Student: The target is the Coenzyme Q-binding protein COQ10 START domain-containing protein from Nitrososphaerota archaeon.
Target sequence: MAKFDVDIFVSSNSVKLFELATDFENFNRFSPAQIKEISIVEQSDKEIITNEILTFNTIFKNVEIKQKTKHLVNYPKTITSEVIEGPFKKTVLEISFSDTETQTKISVKADVKIGLKYAILSPLIGRLYKGIVTGLIYKMNNVIMNDEKI
Starting binder: SILMKILIKLIKIAMKIFDEENEKLRKFFEAVDKDPGLASEKESHEFSQKPNSKMIKILSLVIKFKLYVDDVEANN

Predicted structure:
Amino acid sequence: MAKFDVDIFVSSNSVKLFELATDFENFNRFSPAQIKEISIVEQSDKEIITNEILTFNTIFKNVEIKQKTKHLVNYPKTITSEVIEGPFKKTVLEISFSDTETQTKISVKADVKIGLKYAILSPLIGRLYKGIVTGLIYKMNNVIMNDEKI
Amino acid sequence: SILMKILIKLIKIAMKIFDEENEKLRKFFEAVDKDPGLASEKESHEFSQKPNSKMIKILSLVIKFKLYVDDVEANN
Repeated sequence: MAKFDVDIFVSSNSVKLFELATDFENFNRFSPAQIKEISIVEQSDKEIITNEILTFNTIFKNVEIKQKTKHLVNYPKTITSEVIEGPFKKTVLEISFSDTETQTKISVKADVKIGLKYAILSPLIGRLYKGIVTGLIYKMNNVIMNDEKI
Repeated sequence: SILMKILIKLIKIAMKIFDEENEKLRKFFEAVDKDPGLASEKESHEFSQKPNSKMIKILSLVIKFKLYVDDVEANN
């Protein structure tokens, strides 16, 4: 299992960040080369199920995976996302938004499931996913900062 | 075995490199967040892409390896 935990501090408003993070059908804007498609297939008051097509470009052929994810949305504080179908089934990502005196604290906890036979790769996978999630959070902050300039 | 020791050492080296790149990214965005004039909008976007690009390429190879191995086992 590849687990990571990170706290990130940014100046953008916590509710605006939460709203960007839960705008699932437009989320590919933050990683258009990797998220080919994301769509809501079921939606209720606190539970949203998405289908996504992810692409990973290599120097060989590109790799495409299909995934179904269940999101438990506790507005405006917490998003818990579990992969329910796909090669990373049972992977869980929890994102929490809170205010400090001057900034928004974004706490990310993840447990990436890649299969027991790949256990030796778990520390590497954990670091890779941590870097990608961190980059996505900074991209969301950058979008809000640029919109506020206008 | 000797081969396993080499693989573990390479994984540890890779993890240290990724930790250093992630720390550079964090420091850059913390500085820009406190002083937006340090970098142009274009520079901030390009810098946010660099660490993700390397990590995504490596992740893509790892994913391809996993899918290949899983496919071989399914066809046994």
Every structure and binding outcome we discuss is the output of a prediction model, not a laboratory measurement. Round one is leucine 61 to lysine, on the binder's second helix. What did Leu61 touch, and what happens?

Tutor: We can't say what it touched, because the starting design has no reliable predicted pose. The mutation is predicted to impair binding, so the starting design stays the working design. Lys61 has no dependable pose either, so the contacts can't explain the result. All we know is that a greasy side chain became a charged one.

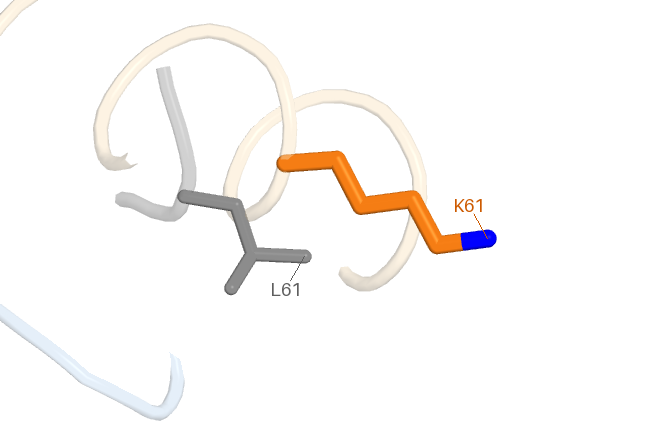
Leucine 61 to lysine on the binder, with the old side chain in gray and the new one in orange; no target residue is close enough to be drawn. Throughout, dashed lines are the polar contacts of just the one model drawn; the text follows the consensus of the predictions, so the two can differ.

Student: Next, two mutations together on helix 2: histidine 45 to aspartate and asparagine 52 to tyrosine.

Tutor: Neither old residue has contacts we can trust. The pair is predicted to boost binding greatly, and it becomes the working design. Tyr52 now hydrogen-bonds to the backbone of the target's Gly135 and rests against that residue, while Asp45 has no steady partner. Tyrosine can offer both an aromatic face and a polar group, which probably helps here, but the pair was tested together, so neither mutation earns sole credit.

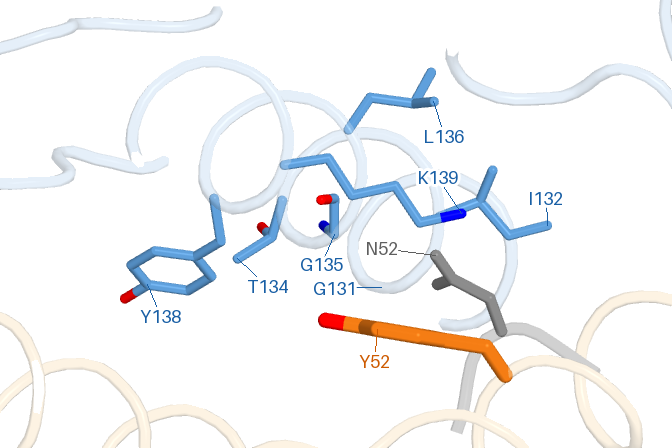
Asparagine 52 to tyrosine on the binder, near the target's Gly131, Ile132, Gly135, Tyr138 and Lys139.

Student: Now phenylalanine 18 to lysine, on helix 1. Phe18 sits against the target's Leu124 and Leu128.

Tutor: That one is expected to hurt, and the working design is unchanged. Lys18 finds no steady contact, and the binder's Ile8 and Met15 also lose their packing on Ile120, Pro123 and Leu124. A likely reason is that a charged side chain is a poor replacement for an aromatic one beside two leucines.

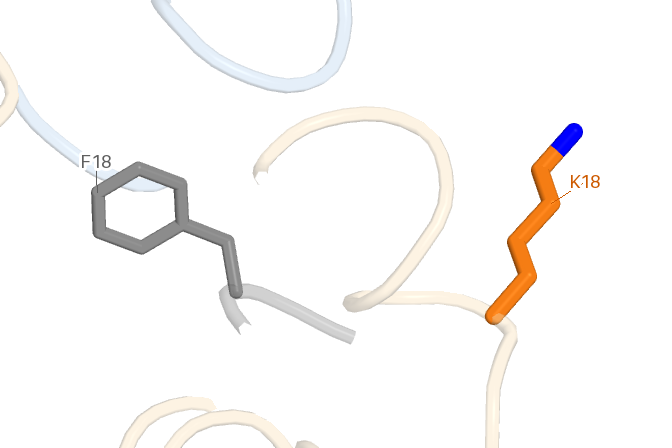
Phenylalanine 18 to lysine on the binder; no target residue is close enough to be drawn.

Student: Another pair: alanine 14 to aspartate on helix 1, and aspartate 70 to histidine on helix 2.

Tutor: Ala14 only grazes the target's Leu124, whereas Asp70 hydrogen-bonds to Tyr118 and packs against it. With both changed, the design is predicted to be a far weaker binder, and it is dropped. Its pose is no longer reliable, so no new contacts can be described. Placing a charge near Leu124 and losing the Tyr118 partner could each contribute; the round can't separate them.

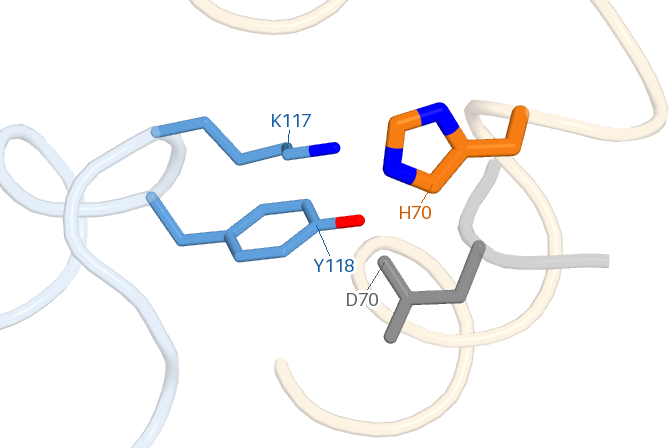
Aspartate 70 to histidine on the binder, near the target's Lys117 and Tyr118.

Student: What about methionine 55 to serine, on helix 2? Met55 packs against the target's Leu128 and Gly131.

Tutor: Predicted affinity is lower, so Met55 stays. Ser55 makes only slight contact with Leu128. Elsewhere, Tyr52 gains packing on Ile132 and Ser60 gains a hydrogen bond to the backbone of Asn57, but Asp33 loses Val10. The small, polar serine offers less nonpolar surface, which is probably part of the cause.

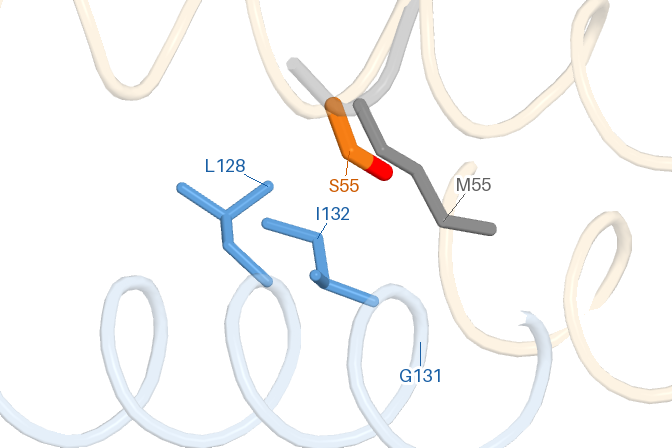
Methionine 55 to serine on the binder, near the target's Leu128, Gly131 and Ile132.

Student: Then valine 32 to threonine, near the end of helix 1. Val32 has no steady contact with the target.

Tutor: Even so, the mutation is predicted to diminish binding, and it isn't kept. Thr32 has no steady contact either. What changes is Tyr52, which gives up Gly135, hydrogen bond included, and leans on Ile132. The contacts don't show how position 32 would cause that.

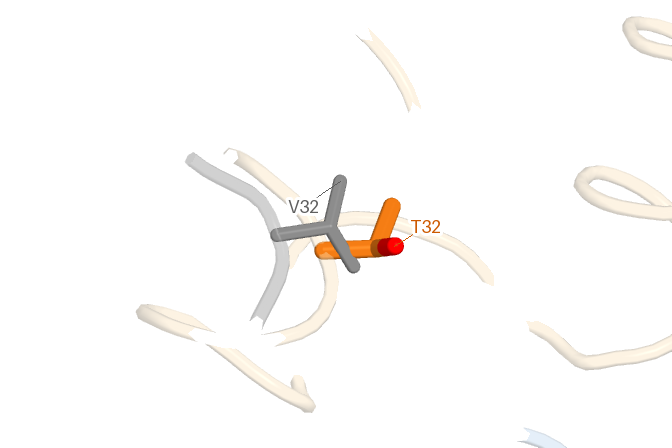
Valine 32 to threonine on the binder; no target residue is close enough to be drawn.

Student: Serine 44 to glutamine, at the start of helix 2? Ser44 just brushes the target's Asn142.

Tutor: The model expects a much stronger binder, and this becomes the working design. Gln44 hydrogen-bonds to Asn142 and packs against it. The longer amide side chain probably reaches a polar neighbor that serine could not engage well. The whole pose also shifts, with Ile11 and Ala14 now packing on Leu124, so the gain may not come from Gln44's own contacts alone.

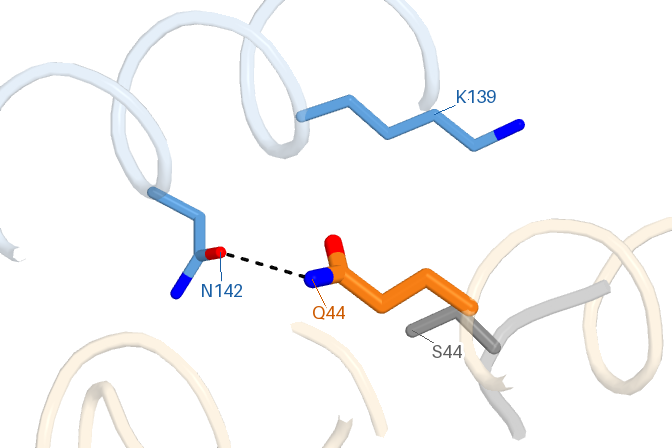
Serine 44 to glutamine on the binder, near the target's Lys139 and Asn142.

Student: On that new design, leucine 59 to arginine, on helix 2. Leu59 packs on the target's Leu124 and Ile125.

Tutor: This is expected to hurt badly, so Leu59 is retained. Arg59 lies against Gln34, Phe56 and Leu128 instead, the pose moves, and Phe29 loses Gly135 and Lys139. Arginine makes contacts of its own, but its charge probably suits this nonpolar patch poorly.

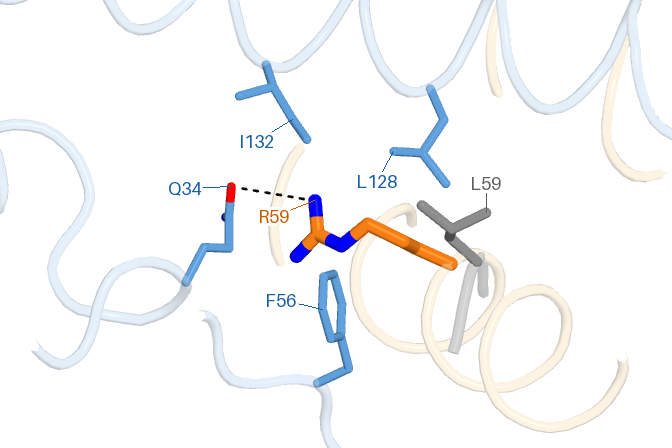
Leucine 59 to arginine on the binder, near the target's Gln34, Phe56, Leu128 and Ile132.

Student: A pair on helix 2: glutamate 41 to arginine and aspartate 45 to threonine. Glu41 has a salt bridge with the target's Arg29; Asp45 has one with Lys139 and packs on Pro32.

Tutor: Together they are predicted to impair binding severely, and the working design stands. Arg41 packs on Met145's neighbor, Asn146, and Thr45 has no steady contact. Both salt bridges are gone, and losing that charge pairing is the likely reason, though the round can't say which loss matters more.

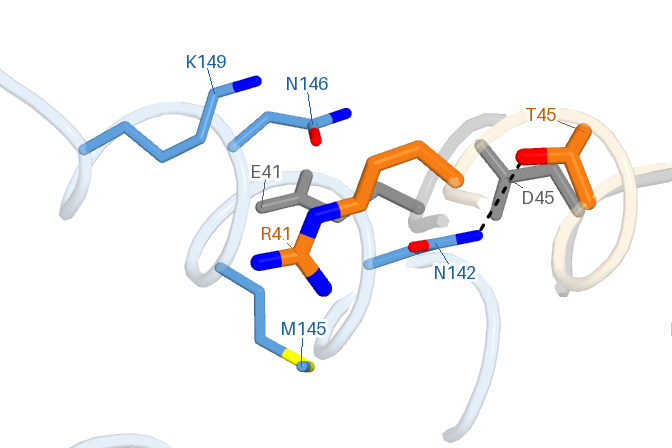
Glutamate 41 to arginine and aspartate 45 to threonine on the binder, near the target's Asn142, Met145, Asn146 and Lys149.

Student: Back to position 61, with leucine 61 to valine plus lysine 66 to threonine. Leu61 packs on the target's Ile59; Lys66 packs on Ile120 and hydrogen-bonds to the backbone of Lys117.

Tutor: Predicted affinity is about the same, and the pair isn't carried forward. Val61 and Thr66 touch their surroundings only lightly, but Val62 gains Leu121 and Leu67 gains Tyr118. Those gains may offset the losses.

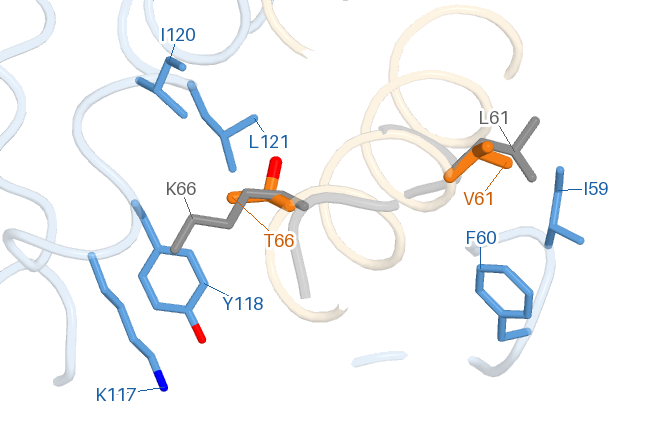
Leucine 61 to valine and lysine 66 to threonine on the binder, near the target's Ile59, Phe60, Lys117 and Ile120.

Student: Now methionine 15 to glutamate on helix 1, with methionine 55 to tyrosine on helix 2. Met15 packs on the target's Pro123, Leu124 and Arg127, and Met55 on Leu128.

Tutor: The double mutant is expected to be a weaker binder and is set aside. Glu15 keeps all three neighbors and adds a salt bridge with Arg127; Tyr55 still packs on Leu128. Yet Phe29 loses Gly135 and Lys139, and Glu30 loses Tyr138. The local contacts look sound, so they don't explain the drop.

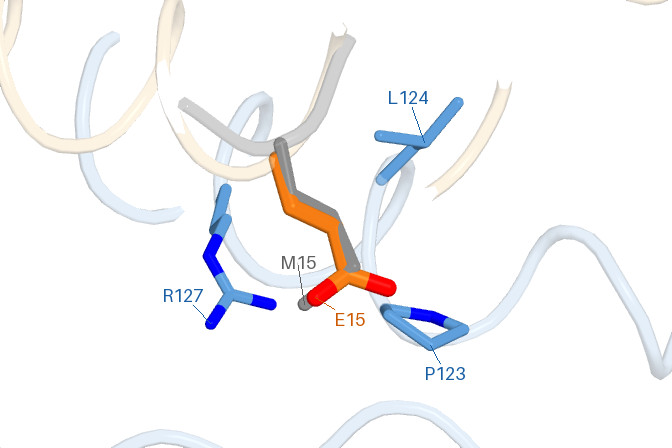
Methionine 15 to glutamate on the binder, near the target's Pro123, Leu124 and Arg127.

Student: Leucine 61 to tryptophan, then, where Leu61 packs on Ile59?

Tutor: The model sees essentially no change, and Leu61 stays. Trp61 still packs on Ile59, so one nonpolar side chain seems to stand in for another here, with no predicted benefit from the extra bulk.

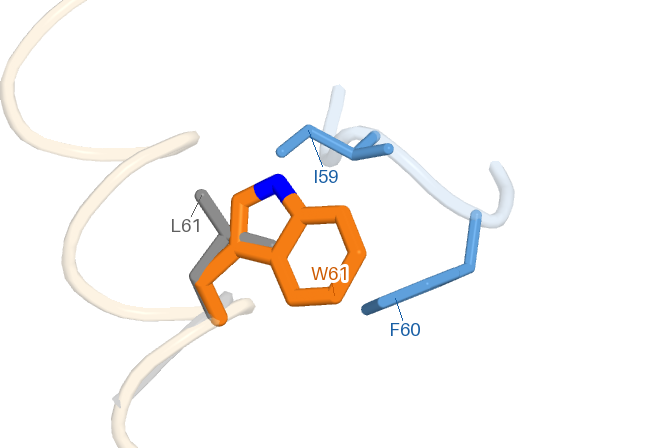
Leucine 61 to tryptophan on the binder, near the target's Ile59 and Phe60.

Student: Two on helix 1: methionine 15 to leucine and phenylalanine 29 to arginine. Phe29 packs on the target's Gly135, Tyr138 and Lys139.

Tutor: That pair is predicted to diminish binding sharply, and it is rejected. Leu15 keeps all of Met15's neighbors, but Arg29 of the binder holds only Tyr138. Asn22 also loses its hydrogen bond to the backbone of Arg127. Arginine's positive charge near Lys139 is a plausible problem, though the two mutations weren't separated.

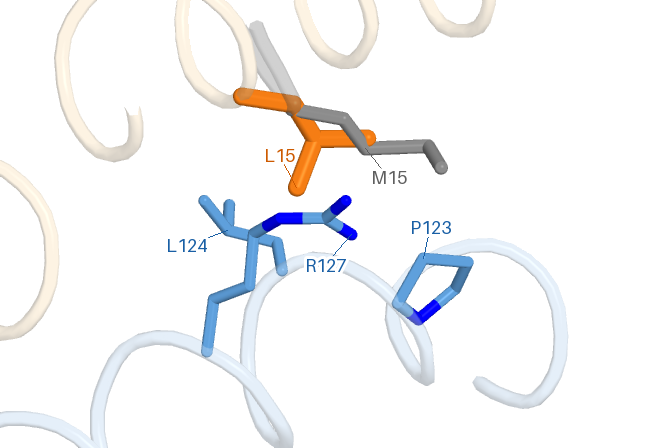
Methionine 15 to leucine on the binder, near the target's Pro123, Leu124 and Arg127.

Student: And phenylalanine 29 to tyrosine by itself?

Tutor: Predicted binding is level with the working design, which remains in place. Tyr29 packs on the same Gly135, Tyr138 and Lys139, although Ser48 loses its hydrogen bond to Lys139. Keeping the aromatic ring probably preserves most of what Phe29 provides.

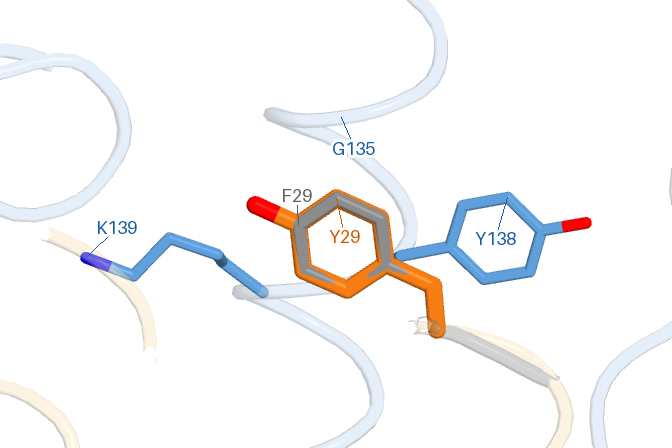
Phenylalanine 29 to tyrosine on the binder, near the target's Gly135, Tyr138 and Lys139.

Student: Methionine 55 to leucine swaps one nonpolar residue for another. Met55 packs on Leu128.

Tutor: It is nonetheless expected to be a much weaker binder, so Met55 is kept. Leu55 packs on Leu128 and also Gly131, but the pose shifts and Phe29 loses Gly135 and Lys139. Greasiness alone can't account for this position, and the contacts don't reveal why leucine does so poorly.

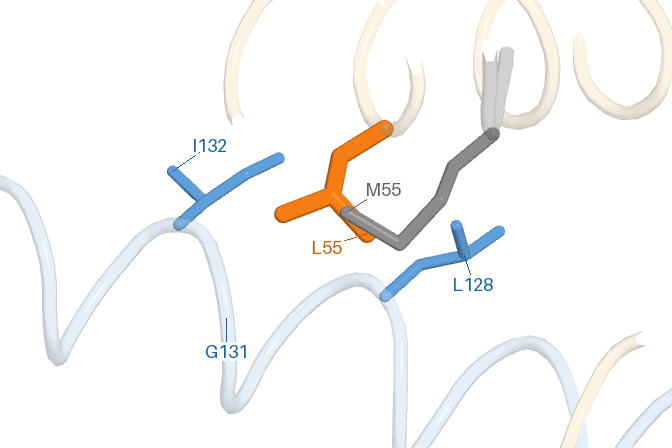
Methionine 55 to leucine on the binder, near the target's Leu128, Gly131 and Ile132.

Student: Tyrosine 52 to glutamate? In the working design, Tyr52 packs on Gly131 and Ile132 and hydrogen-bonds to the backbone of Gly131.

Tutor: The prediction is a large loss of binding, and the working design is unchanged. Glu52 forms a salt bridge with Lys139, but the packing and the backbone hydrogen bond disappear, and the pose shifts. The new charge pair apparently doesn't make up for the lost aromatic contact.

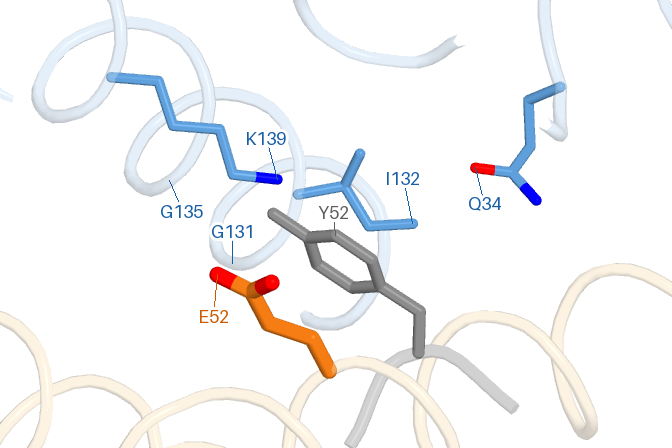
Tyrosine 52 to glutamate on the binder, near the target's Gln34, Gly131, Ile132, Gly135 and Lys139.

Student: Which design is the overall best?

Tutor: The one carrying aspartate 45, tyrosine 52 and glutamine 44, predicted to bind far more strongly than the start.
Best design: SILMKILIKLIKIAMKIFDEENEKLRKFFEAVDKDPGLASEKEQDEFSQKPYSKMIKILSLVIKFKLYVDDVEANN

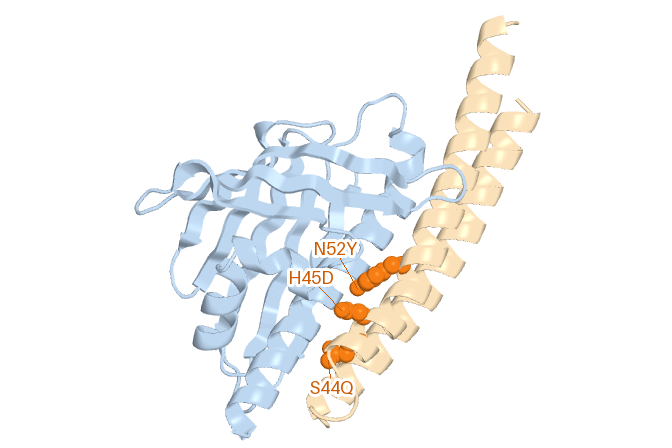
The whole complex, with the target in pale blue, the binder in pale orange and the side chains that differ from the start as orange spheres.

Student: So what does this target want from a binder?

Tutor: The predictions favor a nonpolar core flanked by matched polar contacts. On helix 1, Ile11, Met15 and Phe18 cover the target's stretch from Ile120 to Arg127; on helix 2, Leu59 covers Leu124 and Ile125. Lysine at 18 and arginine at 59 both fare worse, so avoid charge there. Keep methionine at 55: serine and leucine both lose, as does tyrosine when paired with the Met15 change. Position 61 tolerates tryptophan, and valine in a pair; lysine did worse, but only in the starting design, which had no reliable pose.

Position 52 favors tyrosine over glutamate, and position 29 wants an aromatic ring, either phenylalanine or tyrosine. Arginine at 29 looks risky, though it was tested only alongside another mutation.

Around the rim, match the partner. Glutamine at 44 suits Asn142, and acidic residues at 41 and 45 suit Arg29 and Lys139, though those two were only replaced together. Finally, look beyond the mutated residue: several losing designs kept good local contacts while packing slipped elsewhere, often at Phe29.